The target was ribosomal-protein-S18p-alanine acetyltransferase from an uncultured Candidatus Thioglobus species.

Target sequence: MAIKFRKATDDDINALHQLDQLSDSEHHWKLDFFSKNKILLAVIDREIAGFLAYQLSDVVEILRISTHPVFHRQGVASALIEQLKQHTLPIWLEVRAGNGRAYGLYKKLNFKETGIRKKYYSDGEDAKIMLFK

Starting minibinder sequence: SEEHARRQAEKFREYLRSIAGESADERLLQEAAERELAALRGERPSPDDPGLPPNPDSERVFYPEDLQ

In silico complex, binder last:
Amino acid sequence: MAIKFRKATDDDINALHQLDQLSDSEHHWKLDFFSKNKILLAVIDREIAGFLAYQLSDVVEILRISTHPVFHRQGVASALIEQLKQHTLPIWLEVRAGNGRAYGLYKKLNFKETGIRKKYYSDGEDAKIMLFK
Amino acid sequence: SEEHARRQAEKFREYLRSIAGESADERLLQEAAERELAALRGERPSPDDPGLPPNPDSERVFYPEDLQ
């Protein structure tokens, strides 16, 4: 199946909010998050398979990646991140230290751990800081 | 503490400046530092945990480049 990409518009906000509700996260972003940030969509067979929310300046900051459960393990998250590399800018992110799946994905995509945010989350978990340059 | 939060915001600004290089926009760096301050004061949620503010005692530790 081919993955196609497009930027989200205001018409996508409700669908993105609903997709985020399906994620494995304990907490989900409010509607205004999707209107305030740049969002890249991955589309398979006219369905939104996932999204990547980010901030773009002199660097790229990844804020959120969610993949619809039906499309898990089809390379959607990897493909979204690879699209961001086309900006030819440093890309950085923070990920829970215990999220080995996400950490492994970023390492496979040539991100390096450049730091740690100690006890960042309310449950006391550290966040790892990762950079692609 | 307020001093801790300011120190963390400045460390974050310096990190972003180092990875952006000579093209760094100081206005954007200041905005990032202000967001860090607000997060550590409990005034905004964390990026990965939107319903909860970050731990106010959180500390960013950046590894030296030669250890990356």
């Amino acid at each position: 199946m081919a993955i196609k990409f497009r930027k989200a518009t205001d018409d996508d906000i409700n669908a993105l909010h609903q997709l985020d509700q399906l994620s494995d996260s304990e907490h989900h972003w409010k509607l205004d998050f999707f209107s305030k940030n740049k969002i890249l969509l991955a589309v398979i067979d006219r369905e939104i398979a996932g999204f990547l929310a980010y901030q773009l300046s002199d660097v790229v900051e990844i804020l959120r990646i969610s993949t619809h459960p039906v499309f898990h393990r089809q390379g959607v998250a990897s493909a979204l991140i690879e699209q961001l590399k086309q900006h030819t800018l440093p890309i950085w992110l923070e990920v829970r230290a215990g999220n080995g799946r996400a950490y492994g994905l970023y390492k496979k995509l040539n991100f390096k751990e450049t730091g740690i945010r100690k006890k960042y989350y309310s449950d006391g978990e550290d966040a790892k800081i990762m950079l692609f340059k | 503490s307020e001093e801790h939060a300011r120190r963390q915001a400045e460390k974050f600004r310096e990190y972003l400046r180092s990875i952006a290089g000579e093209s760094a926009d100081e206005r954007l760096l200041q905005e990032a530092a202000e967001r860090e301050l607000a997060a550590l004061r409990g005034e905004r949620p964390s990026p990965d945990d939107p319903g909860l503010p970050p731990n106010p005692d959180s500390e960013r530790v950046f590894y030296p480049e030669d250890l990356q």

Every structure and binding outcome below came from prediction rather than measurement.

Round 1 tested F12Y+S18D, and the variant was predicted to bind about as well as the starting design, which remained the current lead. In the binder's first helix, Tyr12 rested against target Trp92 as Phe12 had, so either aromatic ring seemed to serve. Binder Ser18 had only grazed target Lys133, and Asp18 found no lasting partner.

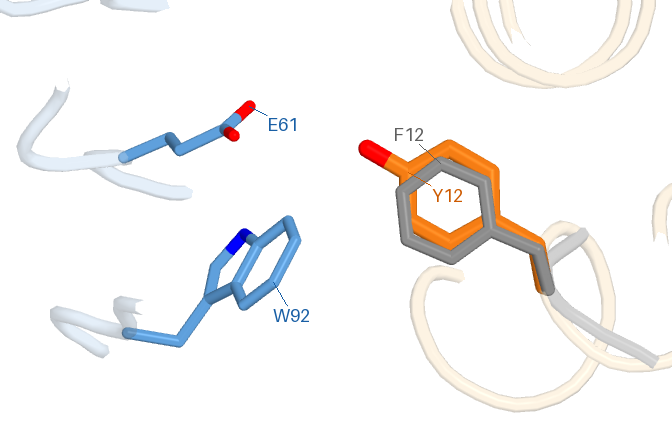
F12Y near target Glu61 and Trp92, with the old side chain in gray, the new one in orange and target residues in blue. Throughout, dashed lines are the polar contacts of just the one model drawn; the description keeps to bonds found in a majority of the models.

In round 2, S58L appeared to compromise predicted binding. Ser58, in a binder loop, had hydrogen-bonded to the backbone of target Lys118 and leaned on Tyr120. Leucine is bulkier and has no hydroxyl for that bond, a plausible cause, although the variant could not be placed reliably on the target.

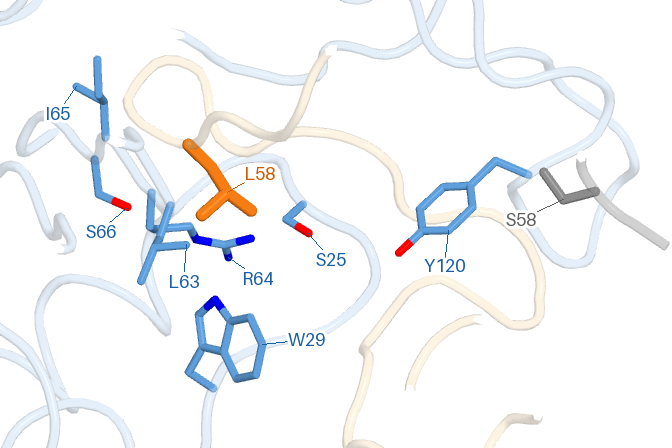
S58L overlaid on the earlier design's pose, near target Trp29, Arg64 and Tyr120.

In round 3, the modelled interaction of D48G+S58D lost strength against the current lead. Its pose was uncertain. Glycine removed the side chain of binder Asp48, a loop residue that had lain against target Tyr121 and hydrogen-bonded to it, while Asp58 replaced a hydrogen-bond donor with a charged acceptor. Either could have been responsible.

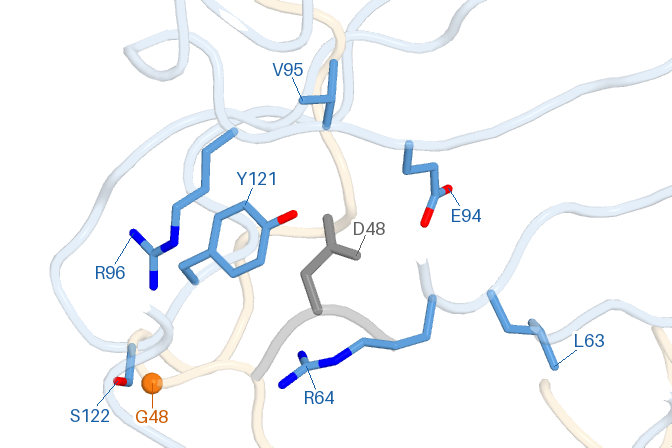
D48G overlaid on the earlier design's pose, near target Glu94, Arg96 and Tyr121.

The round 4 variant, I19Y+D48E, was predicted to be a worse binder than the current lead. Ile19, in the binder's first helix, had nestled among target Val59, Trp92 and Leu131. Tyrosine may have been too large there, or the longer Glu48 may have disturbed the contact with target Tyr121, but no dependable pose emerged to tell.

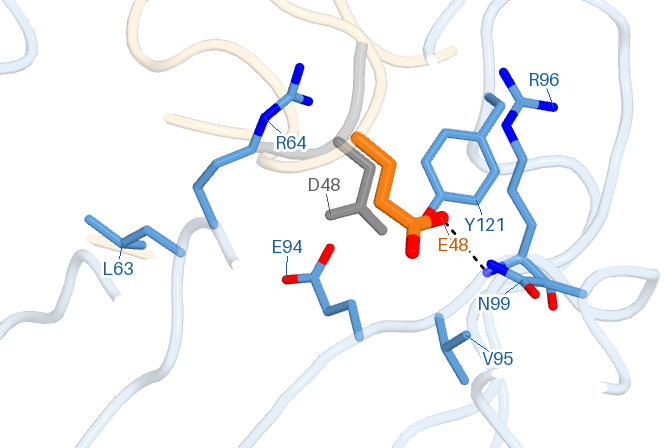
D48E with target Arg64, Glu94, Arg96 and Tyr121.

In round 5, S58P appeared to weaken modelled binding. Again the binder had no well-defined placement. Proline restricts the backbone and, like leucine and aspartate, lacks the hydroxyl that had reached target Lys118, suggesting that this loop position needed a small hydrogen-bonding side chain.

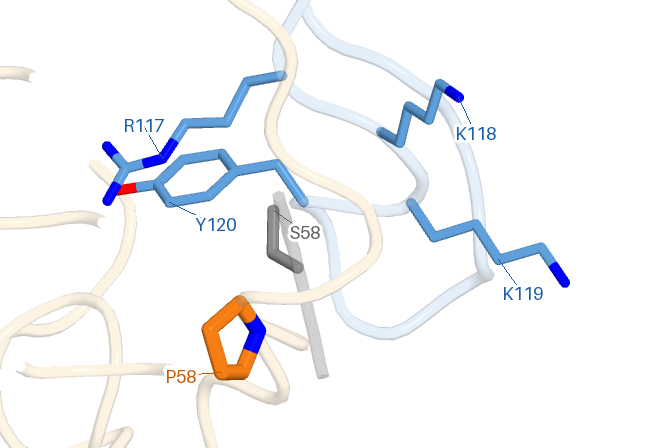
S58P overlaid on the earlier design's pose, beside target Lys118, Lys119 and Tyr120.

In round 6, the computed interaction of P47G+Q68A roughly kept the strength of the current lead, and the pair was not adopted. The backbone hydrogen bond at binder position 47 moved from target Trp29 to Tyr120, and the terminal Ala68 gave up glutamine's contact with target Thr114. Binder Asn55 also lost a hydrogen bond to target Lys119, all at little apparent net cost.

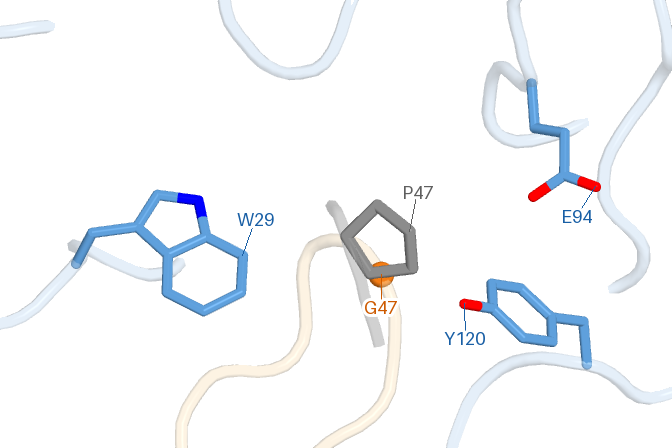
P47G with target Trp29, Glu94 and Tyr120.

The round 7 variant, R60W, was predicted to be a far better binder and became the current lead. Arg60, on the binder's strand, had formed a salt bridge with target Glu94 but sat close to the like charge of target Arg117. Trp60 kept the contacts with target Arg117 and Ile129 and added Trp92, which binder Tyr15 now also reached. Removing the repulsion and covering this patch with a broad aromatic ring probably outweighed the lost salt bridge.

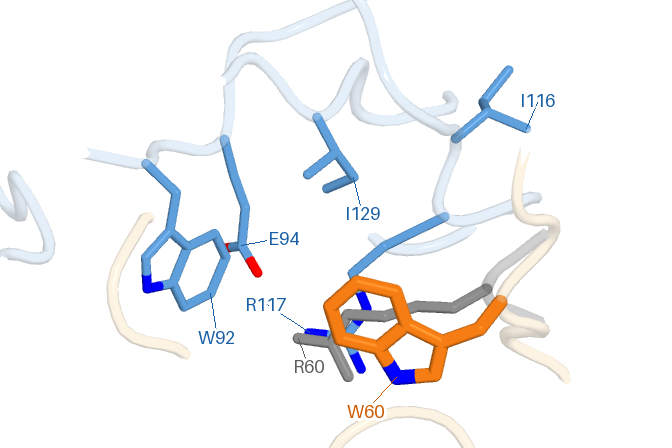
R60W with target Trp92, Glu94, Arg117 and Ile129.

In round 8, P47I+N55I appeared to reduce predicted binding. In the binder's long loop, Ile47 kept the backbone hydrogen bond to target Trp29 and added nonpolar contact with Trp29 and Leu63. Binder Asn55, however, had hydrogen-bonded to the backbone of target Lys119 and Tyr120, and Ile55 only skimmed that loop. Those lost bonds seemed the likelier cause, though neither substitution was tested alone.

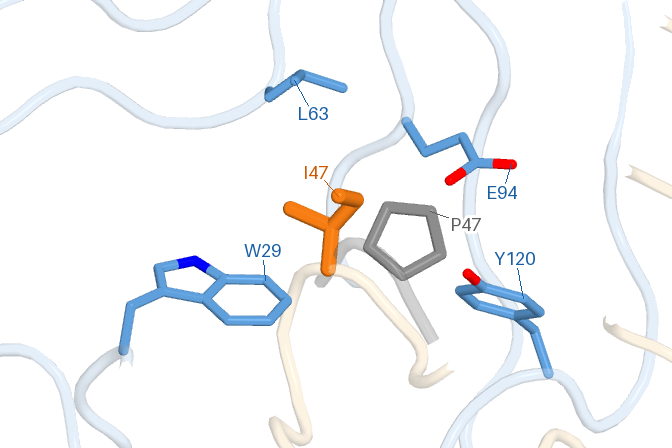
P47I with target Trp29, Leu63, Glu94 and Tyr120.

In round 9, the modelled interaction of E36G+L40K lost a great deal of strength against the current lead. Both positions lay in the binder's second helix, near target Arg117. Gly36 gave up glutamate's salt bridge to that arginine, and Lys40 lost leucine's faint contact with it. The pair made the helix more positive near a positive target residue, and glycine may also have loosened the helix.

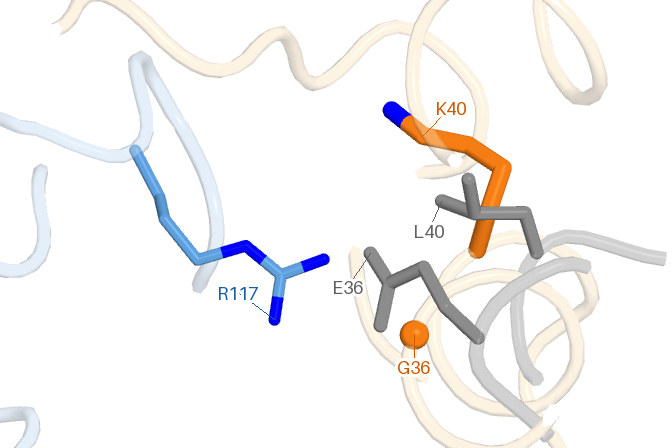
E36G+L40K with target Arg117.

The round 10 variant, S58E+Y63S+Q68H, was predicted to bind far worse than the current lead. It yielded no trustworthy pose. Binder Tyr63 had lain along target Glu113, Thr114 and Gly115 and hydrogen-bonded to the first two, covering a surface that serine is too small to span. The binder also lost its Ser58 hydroxyl, while Gln68 had only brushed target Lys112. The three effects could not be separated.

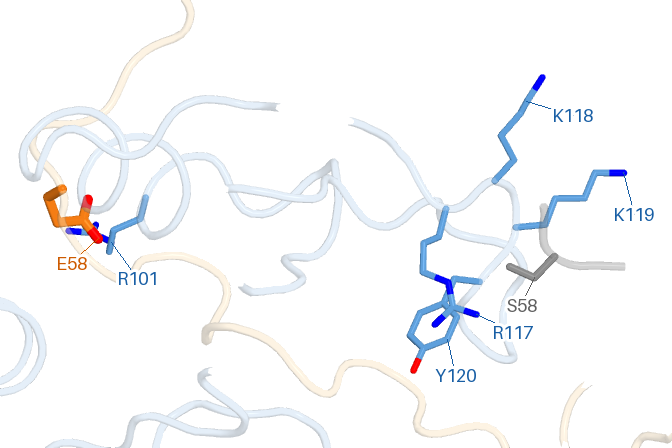
S58E overlaid on the earlier design's pose, near target Arg117, Lys118 and Tyr120.

In round 11, L16I+A24K+F62A appeared to compromise computed binding. Binder Ile16 kept leucine's contact with target Trp92 and added Val59, Lys24 lost alanine's light touch on target Asp58, and position 62 stayed marginal to the interface. These direct contacts explained little, but binder Trp60 no longer met target Trp92, which may have mattered more.

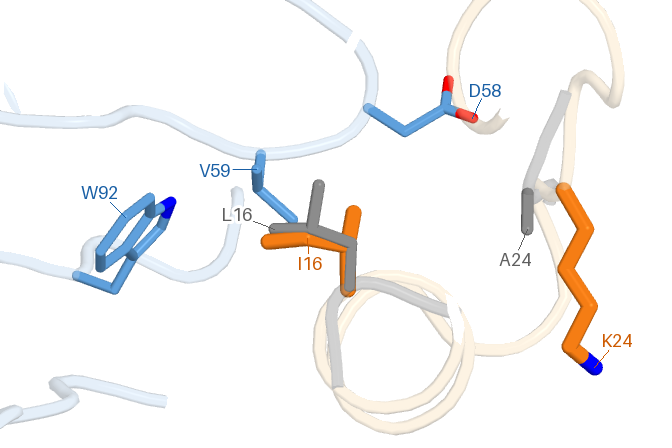
L16I+A24K with target Asp58, Val59 and Trp92.

In round 12, the predicted interaction of L16T lost strength against the current lead. Binder Leu16 had pressed against target Trp92, whereas the shorter, more polar threonine held no stable contact. The binder's neighbouring Tyr15 also came away from Trp92, suggesting that this helix face needed hydrophobic bulk to stay seated.

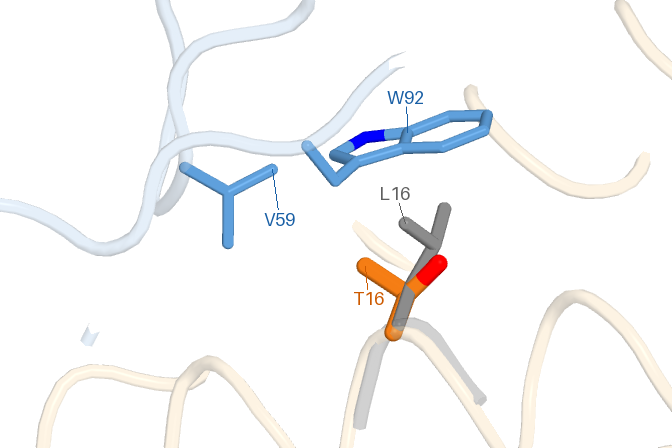
L16T with target Val59 and Trp92.

The round 13 variant, L16F+A24V, was predicted to be about as good a binder as the current lead and was not carried forward. Binder Phe16 traded target Trp92 for Val59, and Val24 sat more firmly against target Asp58. Elsewhere, binder Arg35 gained a salt bridge with target Glu61, while binder Ser46 lost a hydrogen bond to target Tyr120. The gains and losses may have cancelled.

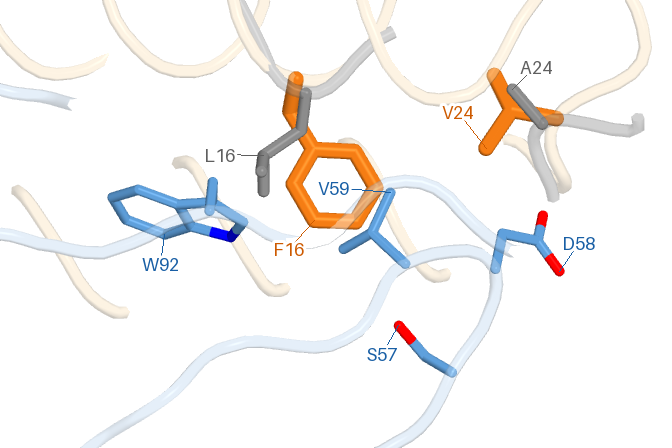
L16F+A24V with target Ser57, Asp58, Val59 and Trp92.

In round 14, P54S+E59D+W60R appeared to compromise predicted binding severely. The complex could not be modelled with confidence. Restoring binder Arg60 undid the substitution isolated in round 7 and probably contributed. Binder Pro54 had rested on target Tyr120, and binder Glu59 had paired backbone to backbone with target Lys118, so those substitutions could have added to the loss.

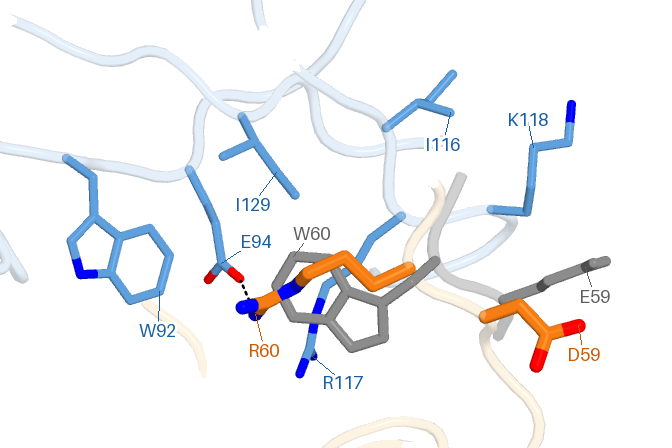
W60R+E59D with target Trp92, Glu94, Arg117 and Lys118.

In round 15, the computed interaction of Y15I was far weaker than that of the current lead. Binder Tyr15 had spanned target Trp92 and Ile129 and hydrogen-bonded to Thr114. Isoleucine kept none of this, and new contacts from binder Ile19, Leu28 and Phe62 did not compensate. Hydrophobicity alone seemed insufficient without tyrosine's reach, ring and hydroxyl.

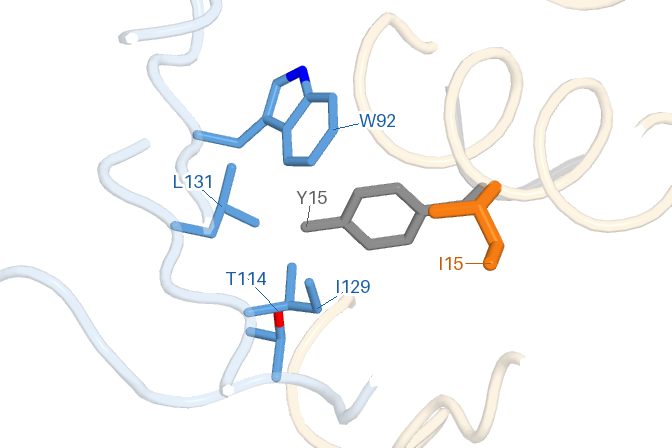
Y15I with target Trp92, Thr114, Ile129 and Leu131.

The round 16 variant, S46P+L52A, was predicted to bind far better and became the current lead. Binder Pro46 gave up serine's hydrogen bond to target Tyr120 but lay against both Tyr120 and Tyr121. Ala52 kept only a trace of leucine's contact with target Ser122, and binder Tyr63 newly reached target Ile116. Proline sits well on aromatic rings and may have stiffened the loop in a useful shape, although its share of the gain was not isolated.

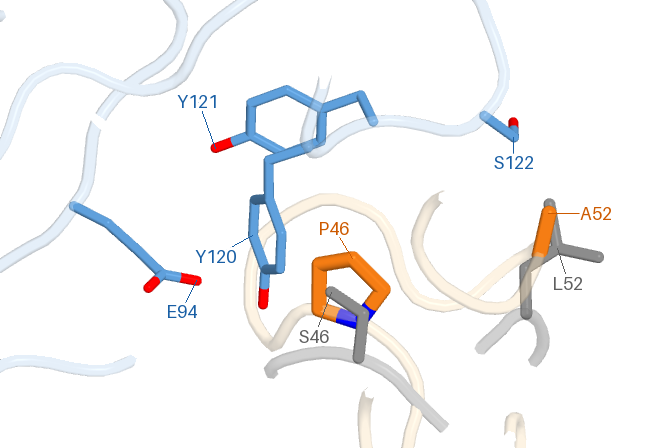
S46P+L52A with target Tyr120, Tyr121 and Ser122.

In round 17, L40F+D49N+P54E appeared to cut modelled binding sharply. Binder Asn49 kept aspartate's hydrogen bond to target His27 but, being neutral, lost the salt bridge to Arg96. Glu54 retained little of proline's contact with target Tyr120, and Phe40 found no steady partner. Binder Pro46 and Pro50 also slipped off target Tyr121 and His27, respectively, hinting at a wider loosening of the loop.

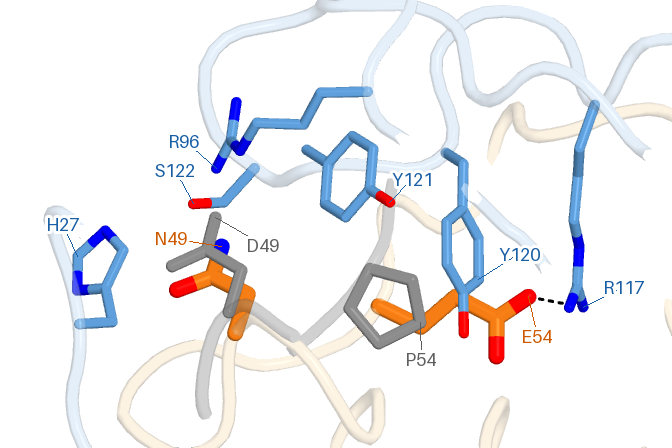
D49N+P54E with target His27, Arg96, Tyr120 and Tyr121.

In round 18, the predicted interaction of L28F+P45L+L67E gained strength, and the variant became the current lead. In the binder's second helix, Leu28 had scarcely reached target Ser57 and Asp58, whereas the larger Phe28 lay against both and against Val59. Binder Leu45 settled on target Trp29, replacing proline's glancing contact with Phe33, and binder Asp48 gained a hydrogen bond to the backbone of target Arg96. Position 67 had no lasting target contact before or after. The added packing was a plausible source of the gain, but no single substitution could be credited.

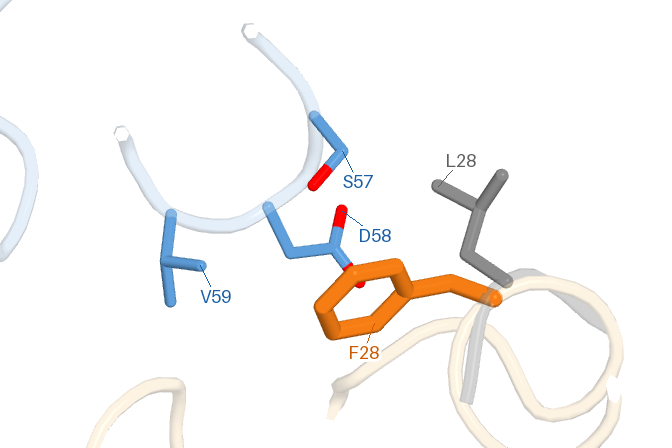
L28F with target Ser57, Asp58 and Val59.

The round 18 variant was the best design overall. It carried L28F+P45L+S46P+L52A+R60W+L67E, had a confidently modelled interface, and was predicted to bind far better than the starting design.

Final sequence: SEEHARRQAEKFREYLRSIAGESADERFLQEAAERELAALRGERLPPDDPGAPPNPDSEWVFYPEDEQ

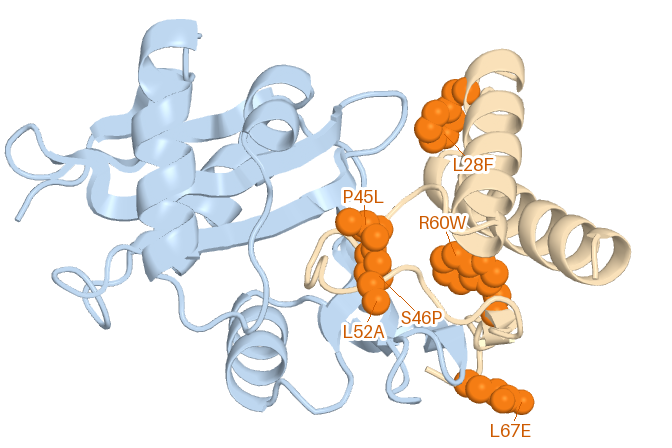
The whole final complex, with the target in pale blue, the binder in pale orange and side chains that differ from the start as orange spheres.

Taken together, the predictions favored a binder that covered the target's hydrophobic patch of Val59, Trp92, Ile129 and Leu131. On the binder, that meant an aromatic ring at 12, tyrosine at 15, leucine or possibly phenylalanine at 16, isoleucine at 19 and, most clearly, tryptophan at 60, with Phe28 extending the coverage. Binder Glu59, Val61 and Tyr63 paired their backbones with target Lys118, Ile116 and Thr114.

In the binder's long loop, the favored designs placed prolines at 46 and 54 against the target's Tyr120 region, leucine at 45 against target Trp29, and Asp48 against target Tyr121. They kept binder Asn55 and Ser58 for hydrogen bonds to the target backbone, and acidic side chains at 49 and at helix position 36 opposite target Arg96 and Arg117, respectively.

Single substitutions argued against arginine at binder position 60, isoleucine at 15, threonine at 16, and leucine or proline at 58. With less certainty, because the substitutions came in groups, the predictions also disfavored removing the charges at 36 and 49 or replacing Ile19, Asp48, Pro54, Asn55 or Tyr63.